A binder for this site has to cover small nonpolar side chains while satisfying the polar groups among them, on a surface where helix, strand and loop meet. The target is a putative Se/S carrier protein-like domain-containing protein from Caloramator, and the binder is a nanobody. All structures and outcomes here are computed, and none has been checked by experiment.

Target sequence: MNVLITFDSTNFAIQCEAVLKQQGIKGNIMPTPREITKSCGISIKIFHDDLEKVKELIKEGKIKVKRLYKFDENKIFEPIE

Starting nanobody: EVQLVESGGGQVETGGSLRLSCQASGSSFSDYEVAWFRQRPGKEREFVATINPSGSSPTYGSSVKGRFTISRDNAKSTVYLQMNSLKPEDTAVYYCYAFGWDSHSWGQGTQVTVSS

Structure prediction before any mutation:
Amino acid sequence: MNVLITFDSTNFAIQCEAVLKQQGIKGNIMPTPREITKSCGISIKIFHDDLEKVKELIKEGKIKVKRLYKFDENKIFEPIE
Amino acid sequence: EVQLVESGGGQVETGGSLRLSCQASGSSFSDYEVAWFRQRPGKEREFVATINPSGSSPTYGSSVKGRFTISRDNAKSTVYLQMNSLKPEDTAVYYCYAFGWDSHSWGQGTQVTVSS
């Protein structure tokens, strides 16, 4: 199970990737799925096990994200509330 | 809608250099951000580099930083990837990816093979 992080800009995506690396969290930059609109065309994939760490980074203001989605190999992206 | 064609791939020995080109046609290329992705044998596509519309802000994946340089020439509707100090693990199909807010386009890919 994976989490997709979407962004309002490429700068936010690149900054997020740098922060994740600093925190020892594996984050892979990937193209944003076509069904996710009104978003930057690049996104970051992380393992679901790292979701709570990422939420804490958002809460601390260290990364700025647009939305979080969970997904698996079926590529159905479900928003995380 | 923008159409993309990659070129400049080929075979090169370890330590060598190649320059890839991504030629755009169609609508306003200069409004798009552009990234290079690559797909190594048996692997998912991975991010290589990206560049903003003006060309002033290049960014690189950690495996290529310091060896590859992305640039663009908007007058020629072209993005380049200069690849230096090539390694066998750089062997992949390289894809150009142009993206705007809700518009995404992929090229067909160009093969790069780095031999020992």
């Amino acid at each position: 199970m994976n989490v997709l992080i979407t962004f309002d800009s490429t700068n936010f995506a690149i900054q997020c990737e740098a922060v994740l690396k600093q925190q020892g969290i594996k984050g892979n930059i990937m193209p944003t799925p076509r069904e996710i609109t009104k978003s930057c065309g690049i996104s970051i994939k992380i393992f679901h096990d790292d979701l709570e760490k990422v939420k804490e980074l958002i809460k601390e203001g260290k990364i700025k994200v647009k939305r979080l989605y969970k997904f698996d190999e079926n590529k159905i992206f479900e928003p995380i509330e | 809608e923008v159409q993309l064609v990659e070129s400049g791939g080929g075979q090169v020995e370890t330590g060598g250099s190649l320059r890839l080109s991504c030629q755009a046609s169609g609508s306003s290329f200069s409004d798009y951000e552009v990234a290079w992705f690559r797909q190594r044998p048996g692997k998912e596509r991975e991010f290589v580099a990206t560049i903003n519309p003006s060309g002033s802000s290049p960014t690189y994946g950690s495996s290529v930083k310091g060896r590859f340089t992305i640039s663009r020439d908007n007058a020629k509707s072209t993005v380049y990837l200069q690849m230096n100090s090539l390694k066998p693990e750089d062997t992949a199909v390289y894809y150009c990816y142009a993206f705007g807010w809700d518009s995404h386009s992929w090229g067909q890919g160009t093969q790069v093979t780095v031999s020992s």

Numbering is sequential along each chain, with no antibody scheme applied. At the start, nanobody framework residues F37, F47 and W106 cover the target strand from I29 to P31, and CDR3 lies across the target's K38 to I42 and nearby loop residues. Nanobody E33 and T59 meet the target's helical T10 and I14. Each round is compared with the working design, the best so far.

## Round 1

True or false: together, P53S, F99W and H104I change predicted binding very little.

Result: False; predicted binding improves. In CDR3, W99 covers target G41 and I42 as phenylalanine did, but with a broader ring. I104 only grazes target R34, giving up histidine's backbone hydrogen bond there and its contact with T32 and G41. Nanobody W101 and D102 also release the target loop, while position 53 in CDR2 has no lasting contact before or after. The larger ring may help, but no substitution can be credited alone. All three enter the working design.

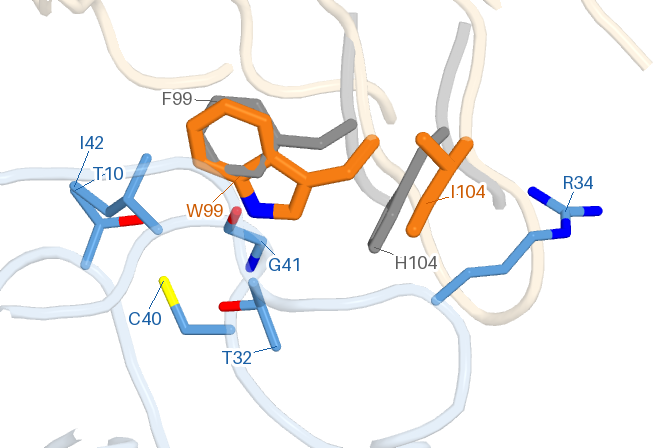
F99W and H104I near target T10, R34, G41 and I42, with old side chains gray, new ones orange and target residues blue. The close-ups each come from a single predicted structure, whose polar contacts are dashed; the text goes by what most predictions agree on, which may be fewer bonds.

## Round 2

After Y97D, in CDR3, how well is the nanobody expected to bind?

Result: Probably far less well than before. The tyrosine rests against target P31 and G41 and hydrogen-bonds to the G41 backbone. With aspartate, no reliable binding arrangement emerges. A short, charged side chain presumably suits proline's nonpolar ring poorly. Y97 stays.

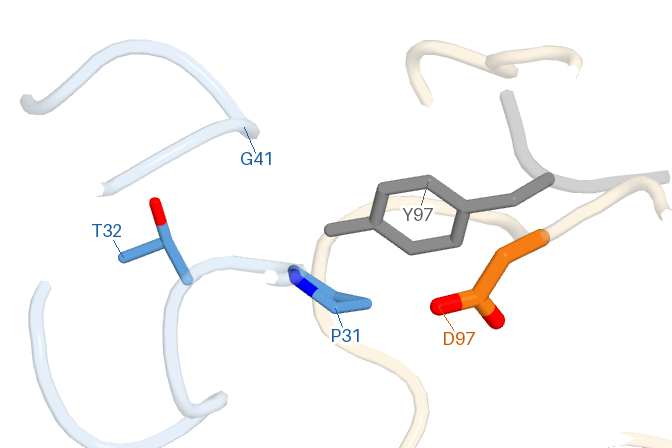
Y97D beside target P31, T32 and G41.

## Round 3

Does W99L weaken the predicted interaction?

Result: Yes, severely. Tryptophan lies over target G41 and I42, whereas the leucine variant cannot be placed with confidence. Glycine leaves its backbone exposed, and a flat ring probably covers that surface better than a branched side chain. W99 stays.

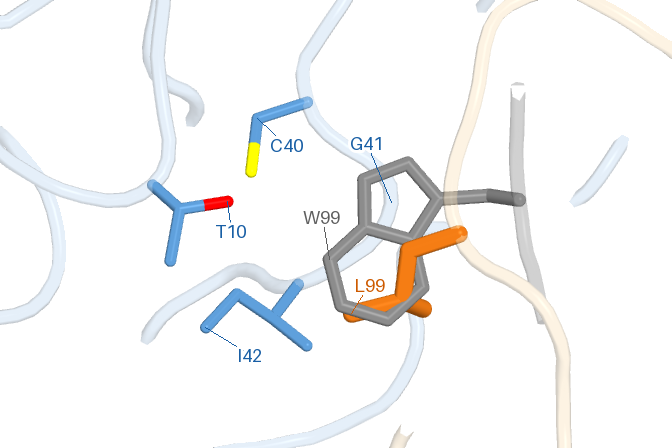
W99L laid onto the earlier design's pose, near target T10, C40, G41 and I42.

## Round 4

Does E33P, in CDR1, improve complementarity with the target?

Result: No, predicted binding worsens sharply. Glutamate hydrogen-bonds to target T10, and with proline the complex becomes uncertain. Proline cannot make that bond, but it also restricts the nanobody's backbone, so distortion may be the real cost. E33 is kept.

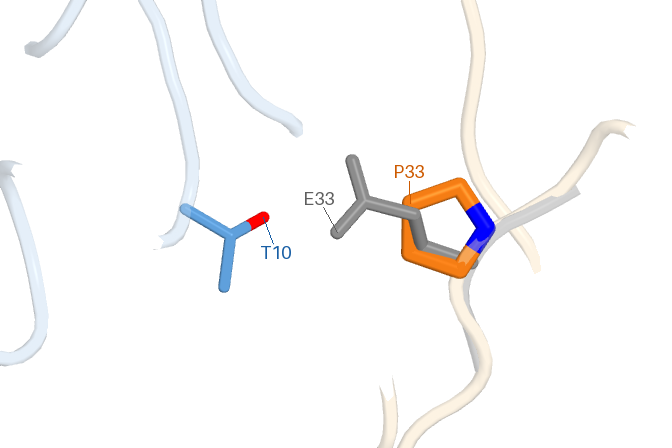
E33P laid onto the earlier design's pose, beside target T10.

## Round 5

True or false: T50Q, T59L and W99L together leave predicted binding almost unchanged.

Result: False; predicted binding deteriorates greatly. In CDR2, T50 lightly brushes target T10 and I14, and T59 leans on I14. No dependable fit remains after the changes. Because W99L is very damaging alone, this says little about the CDR2 substitutions. None is adopted.

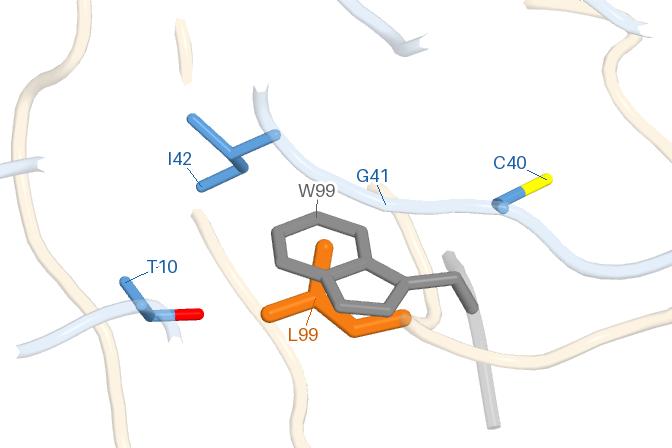
W99L near target T10, C40, G41 and I42.

## Round 6

After S57Q, in CDR2, how well is the nanobody expected to bind?

Result: Probably about as well as before. Neither serine nor the longer glutamine holds a contact with the target, which likely explains why exchanging these polar residues matters so little. The working design keeps S57.

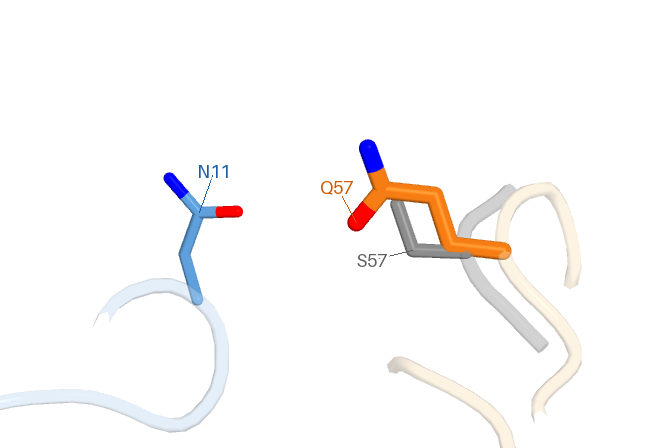
S57Q near target N11.

## Round 7

Does Y97H weaken the predicted interaction?

Result: Yes, by a wide margin, and the nanobody's placement becomes unreliable. Histidine is aromatic and can hydrogen-bond, but it is shorter and more polar than tyrosine. It probably cannot both cover target P31 and reach the G41 backbone. Y97 remains.

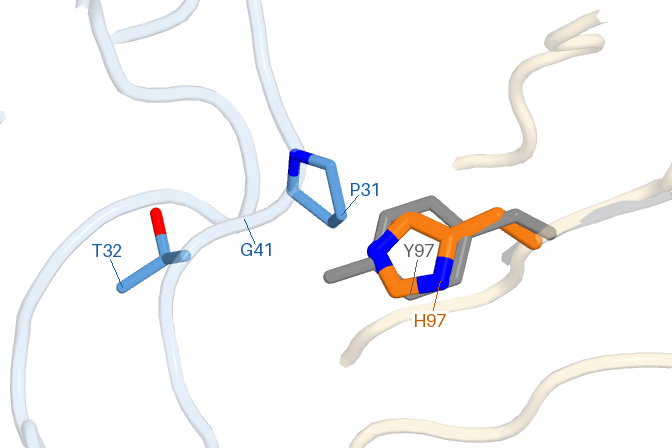
Y97H beside target P31, T32 and G41.

## Round 8

Do E33Q, S57G and Y97R together improve complementarity?

Result: No, predicted binding is much worse, with no trustworthy model of the complex. The substitutions neutralize the partner of target T10, trim a serine that makes no lasting contact, and put a positive charge where tyrosine meets target P31 and G41. This round cannot apportion the damage, and all three are dropped.

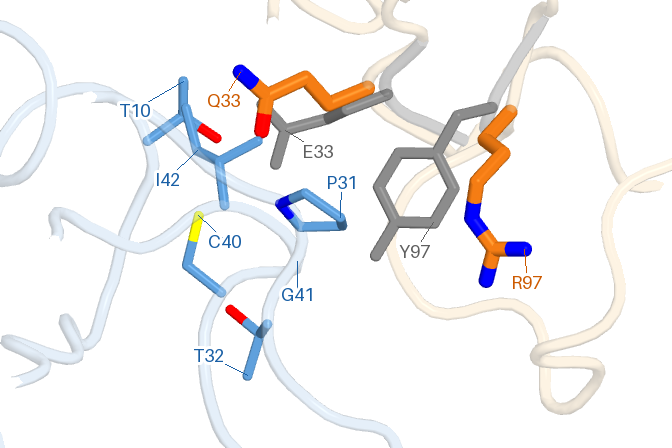
Y97R and E33Q laid onto the earlier design's pose, near target T10, P31, G41 and I42.

## Round 9

True or false: compared with the working design, Y97F changes predicted binding very little.

Result: False; predicted binding declines. Phenylalanine still sits against target P31 but loses both the contact with G41 and the hydrogen bond to its backbone. Since only a hydroxyl is removed, the ring appears sufficient to hold the nanobody in place, with the hydroxyl adding grip. Tyrosine is retained.

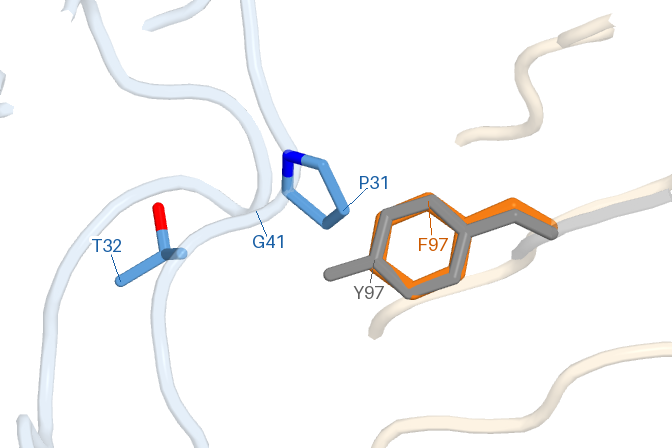
Y97F beside target P31, T32 and G41.

## Round 10

After Y97R alone, how well is the nanobody expected to bind?

Result: Probably much less well, and no convincing fit is found. Arginine can donate hydrogen bonds, but its flexible, charged side chain seems a poor replacement for a ring against target P31 and G41. This substitution could account for round 8 by itself, leaving E33Q and S57G unresolved. It is discarded.

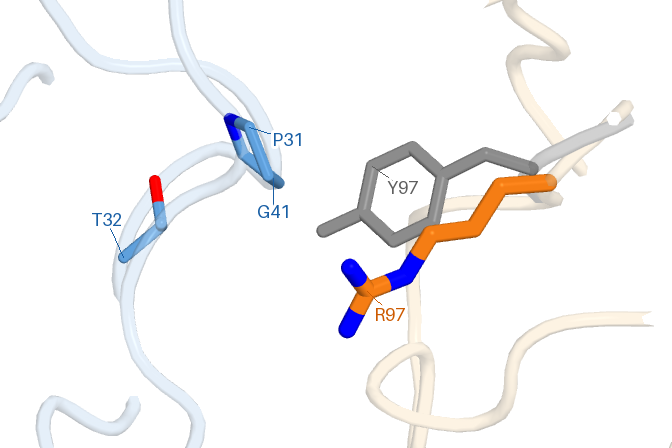
Y97R laid onto the earlier design's pose, beside target P31, T32 and G41.

## Round 11

Does W101S, in CDR3, weaken the predicted interaction?

Result: No, the modelled interaction tightens. W101 lost its hold on target K38 and S39 in round 1, and serine forms no stable contact either, so contacts do not explain the gain. Shedding a bulky, unused hydrophobic group may help the loop settle. W101S joins the working design.

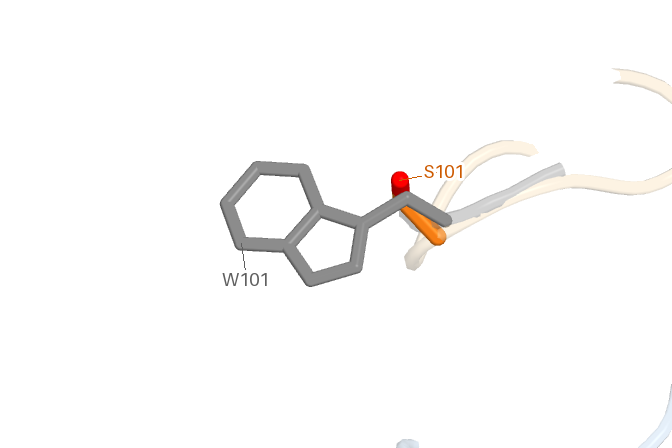
W101S, with no target residue close enough to be drawn.

## Round 12

Does Y97L improve complementarity with the target?

Result: No, predicted binding worsens. Leucine keeps the contact with target P31 but loses G41 and its hydrogen bond. Nanobody F37 gains contact with target I29 and I42, without making up the difference. As with phenylalanine, a sizeable nonpolar side chain seems to do only part of tyrosine's job. Y97 stays.

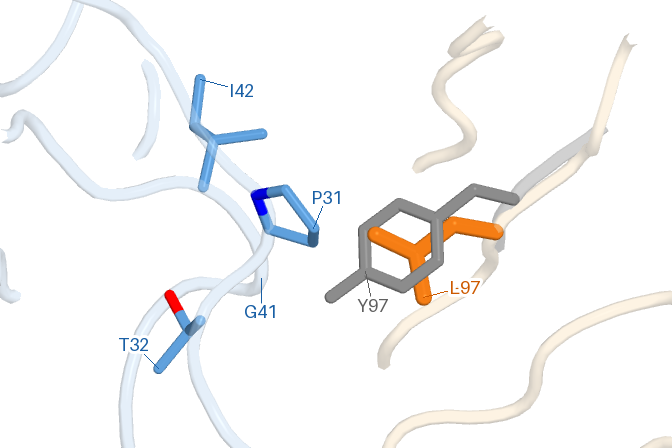
Y97L beside target P31, T32, G41 and I42.

## Round 13

True or false: Y97T makes little difference to predicted binding.

Result: False; predicted binding falls steeply. Threonine holds neither target P31 nor G41, and the nanobody shifts, bringing its I104 against target T32 and G41 and its W106 against R34. A hydroxyl on so short a side chain probably cannot reach where tyrosine's does. The substitution is rejected.

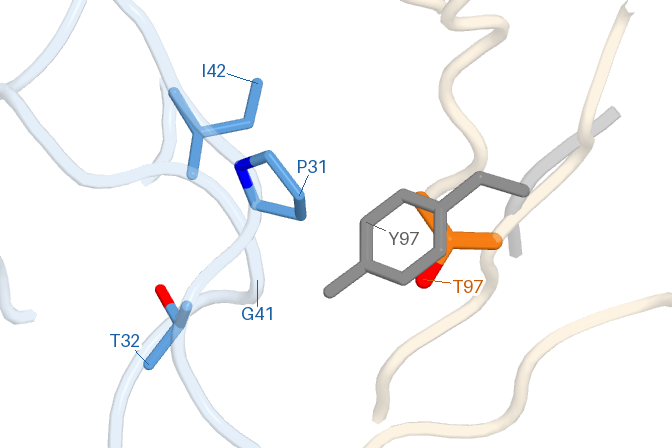
Y97T near target P31, T32, G41 and I42.

## Round 14

After S57T, W99Y and I104G together, how well is the nanobody expected to bind?

Result: Probably less well than before. Y99 covers target C40, G41 and I42, as tryptophan does in the working design, and adds a hydrogen bond to T10. Position 57 stays out of contact, and G104 skims target R34 where isoleucine had no lasting partner. Nanobody S101 and D102 gain hydrogen bonds to the backbone of target S39 and K38, and S103 meets R34.

These added contacts do not explain the decline. A smaller ring or a floppier, glycine-containing loop might, but neither is tested alone here. The working design is unchanged.

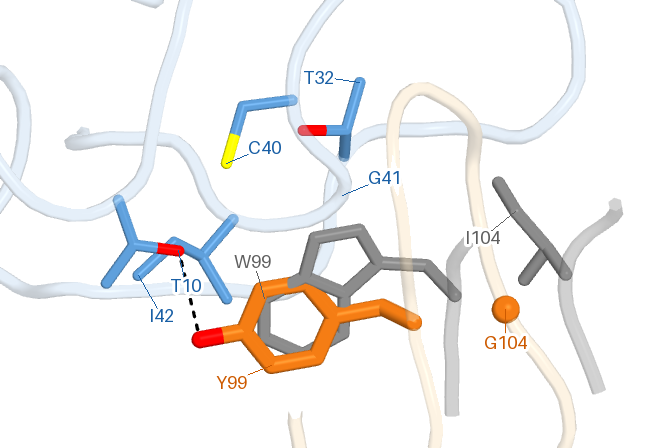
W99Y and I104G near target T10, T32, C40, G41 and I42.

## Round 15

With S101 now in place, does Y97R weaken the predicted interaction?

Result: Yes, drastically. Tyrosine's contacts with target P31 and G41 again give way to an uncertain complex. The change elsewhere in CDR3 does not rescue arginine, which suggests a local mismatch. Y97 is kept.

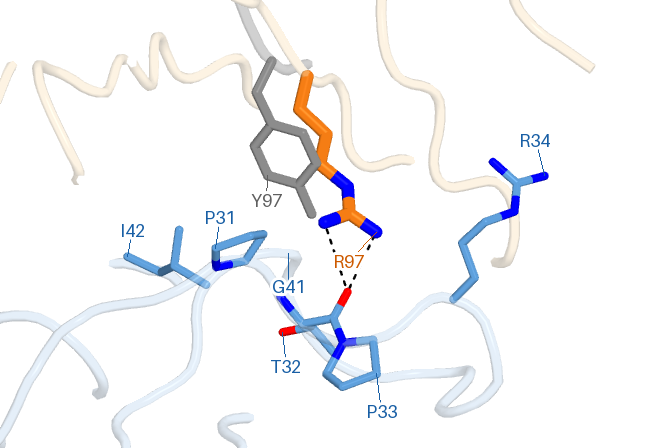
Y97R near target P31, T32, R34, G41 and I42.

## Round 16

Does N52L, in CDR2, improve complementarity with the target?

Result: Yes, predicted binding improves. Asparagine has no steady partner, whereas leucine nestles against T10 and I14 on the target helix. Nanobody T50 takes over from T59 against I14, and E33 still touches T10 but no longer hydrogen-bonds to it. The salt bridge from nanobody E44 to target K45 disappears, and nanobody K65 nears the similarly charged target K21. Covering the helix's nonpolar surface apparently outweighs these costs. N52L is carried forward.

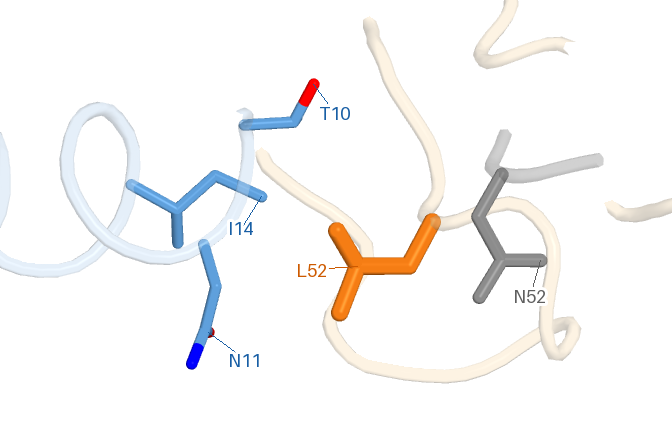
N52L beside target T10, N11 and I14.

## Round 17

True or false: with L52 present, W99L changes predicted binding very little.

Result: False; predicted binding deteriorates sharply, and the nanobody has no well-defined placement. W99 now hydrogen-bonds to target T10 and lies against T10, C40, G41 and I42. Leucine offers neither the broad ring nor its NH donor, and the new helix contact does not compensate. W99 stays.

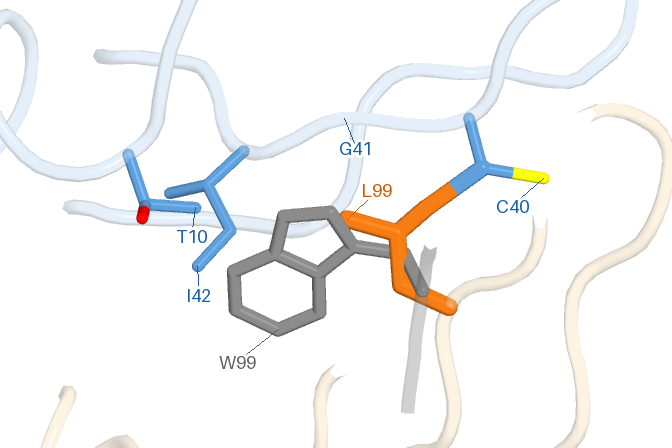
W99L among target T10, C40, G41 and I42.

## What the predictions favor

The best design comes from round 16 and carries N52L, P53S, F99W, W101S and H104I. Its interface is confidently modelled, and it is predicted to bind far better than the starting nanobody.

Final nanobody: EVQLVESGGGQVETGGSLRLSCQASGSSFSDYEVAWFRQRPGKEREFVATILSSGSSPTYGSSVKGRFTISRDNAKSTVYLQMNSLKPEDTAVYYCYAWGSDSISWGQGTQVTVSS

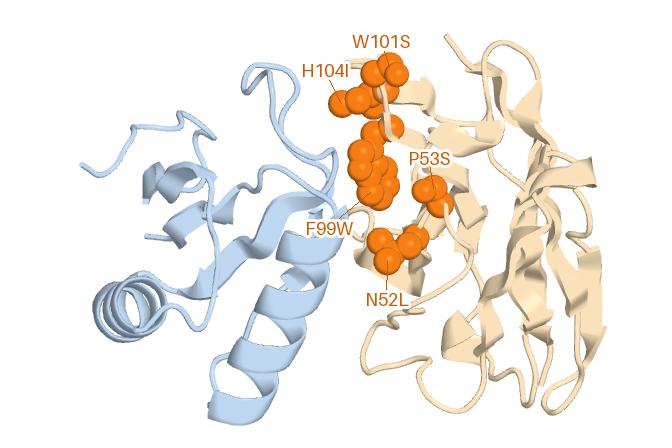
The final complex, with the target pale blue, the nanobody pale orange and side chains that differ from the start as orange spheres.

The predictions favor tyrosine at nanobody position 97, covering target P31 and hydrogen-bonding to the G41 backbone, and a broad aromatic at 99, with tryptophan spanning target T10 and C40 to I42. Leucine at 52 suits the helix surface at T10 and I14, flanked by nanobody E33 and T50. Framework F37, F47 and W106 cover the target's I29 to P31, though they were never varied. Away from direct contact, serine is preferred to tryptophan at 101, and 57 tolerates glutamine.

The substitutions to avoid are charged, short or more polar residues at 97, leucine at 99 and proline at 33. Even phenylalanine or leucine at 97 carries a predicted cost, so this target appears to want close nonpolar coverage together with a hydroxyl that reaches its exposed backbone.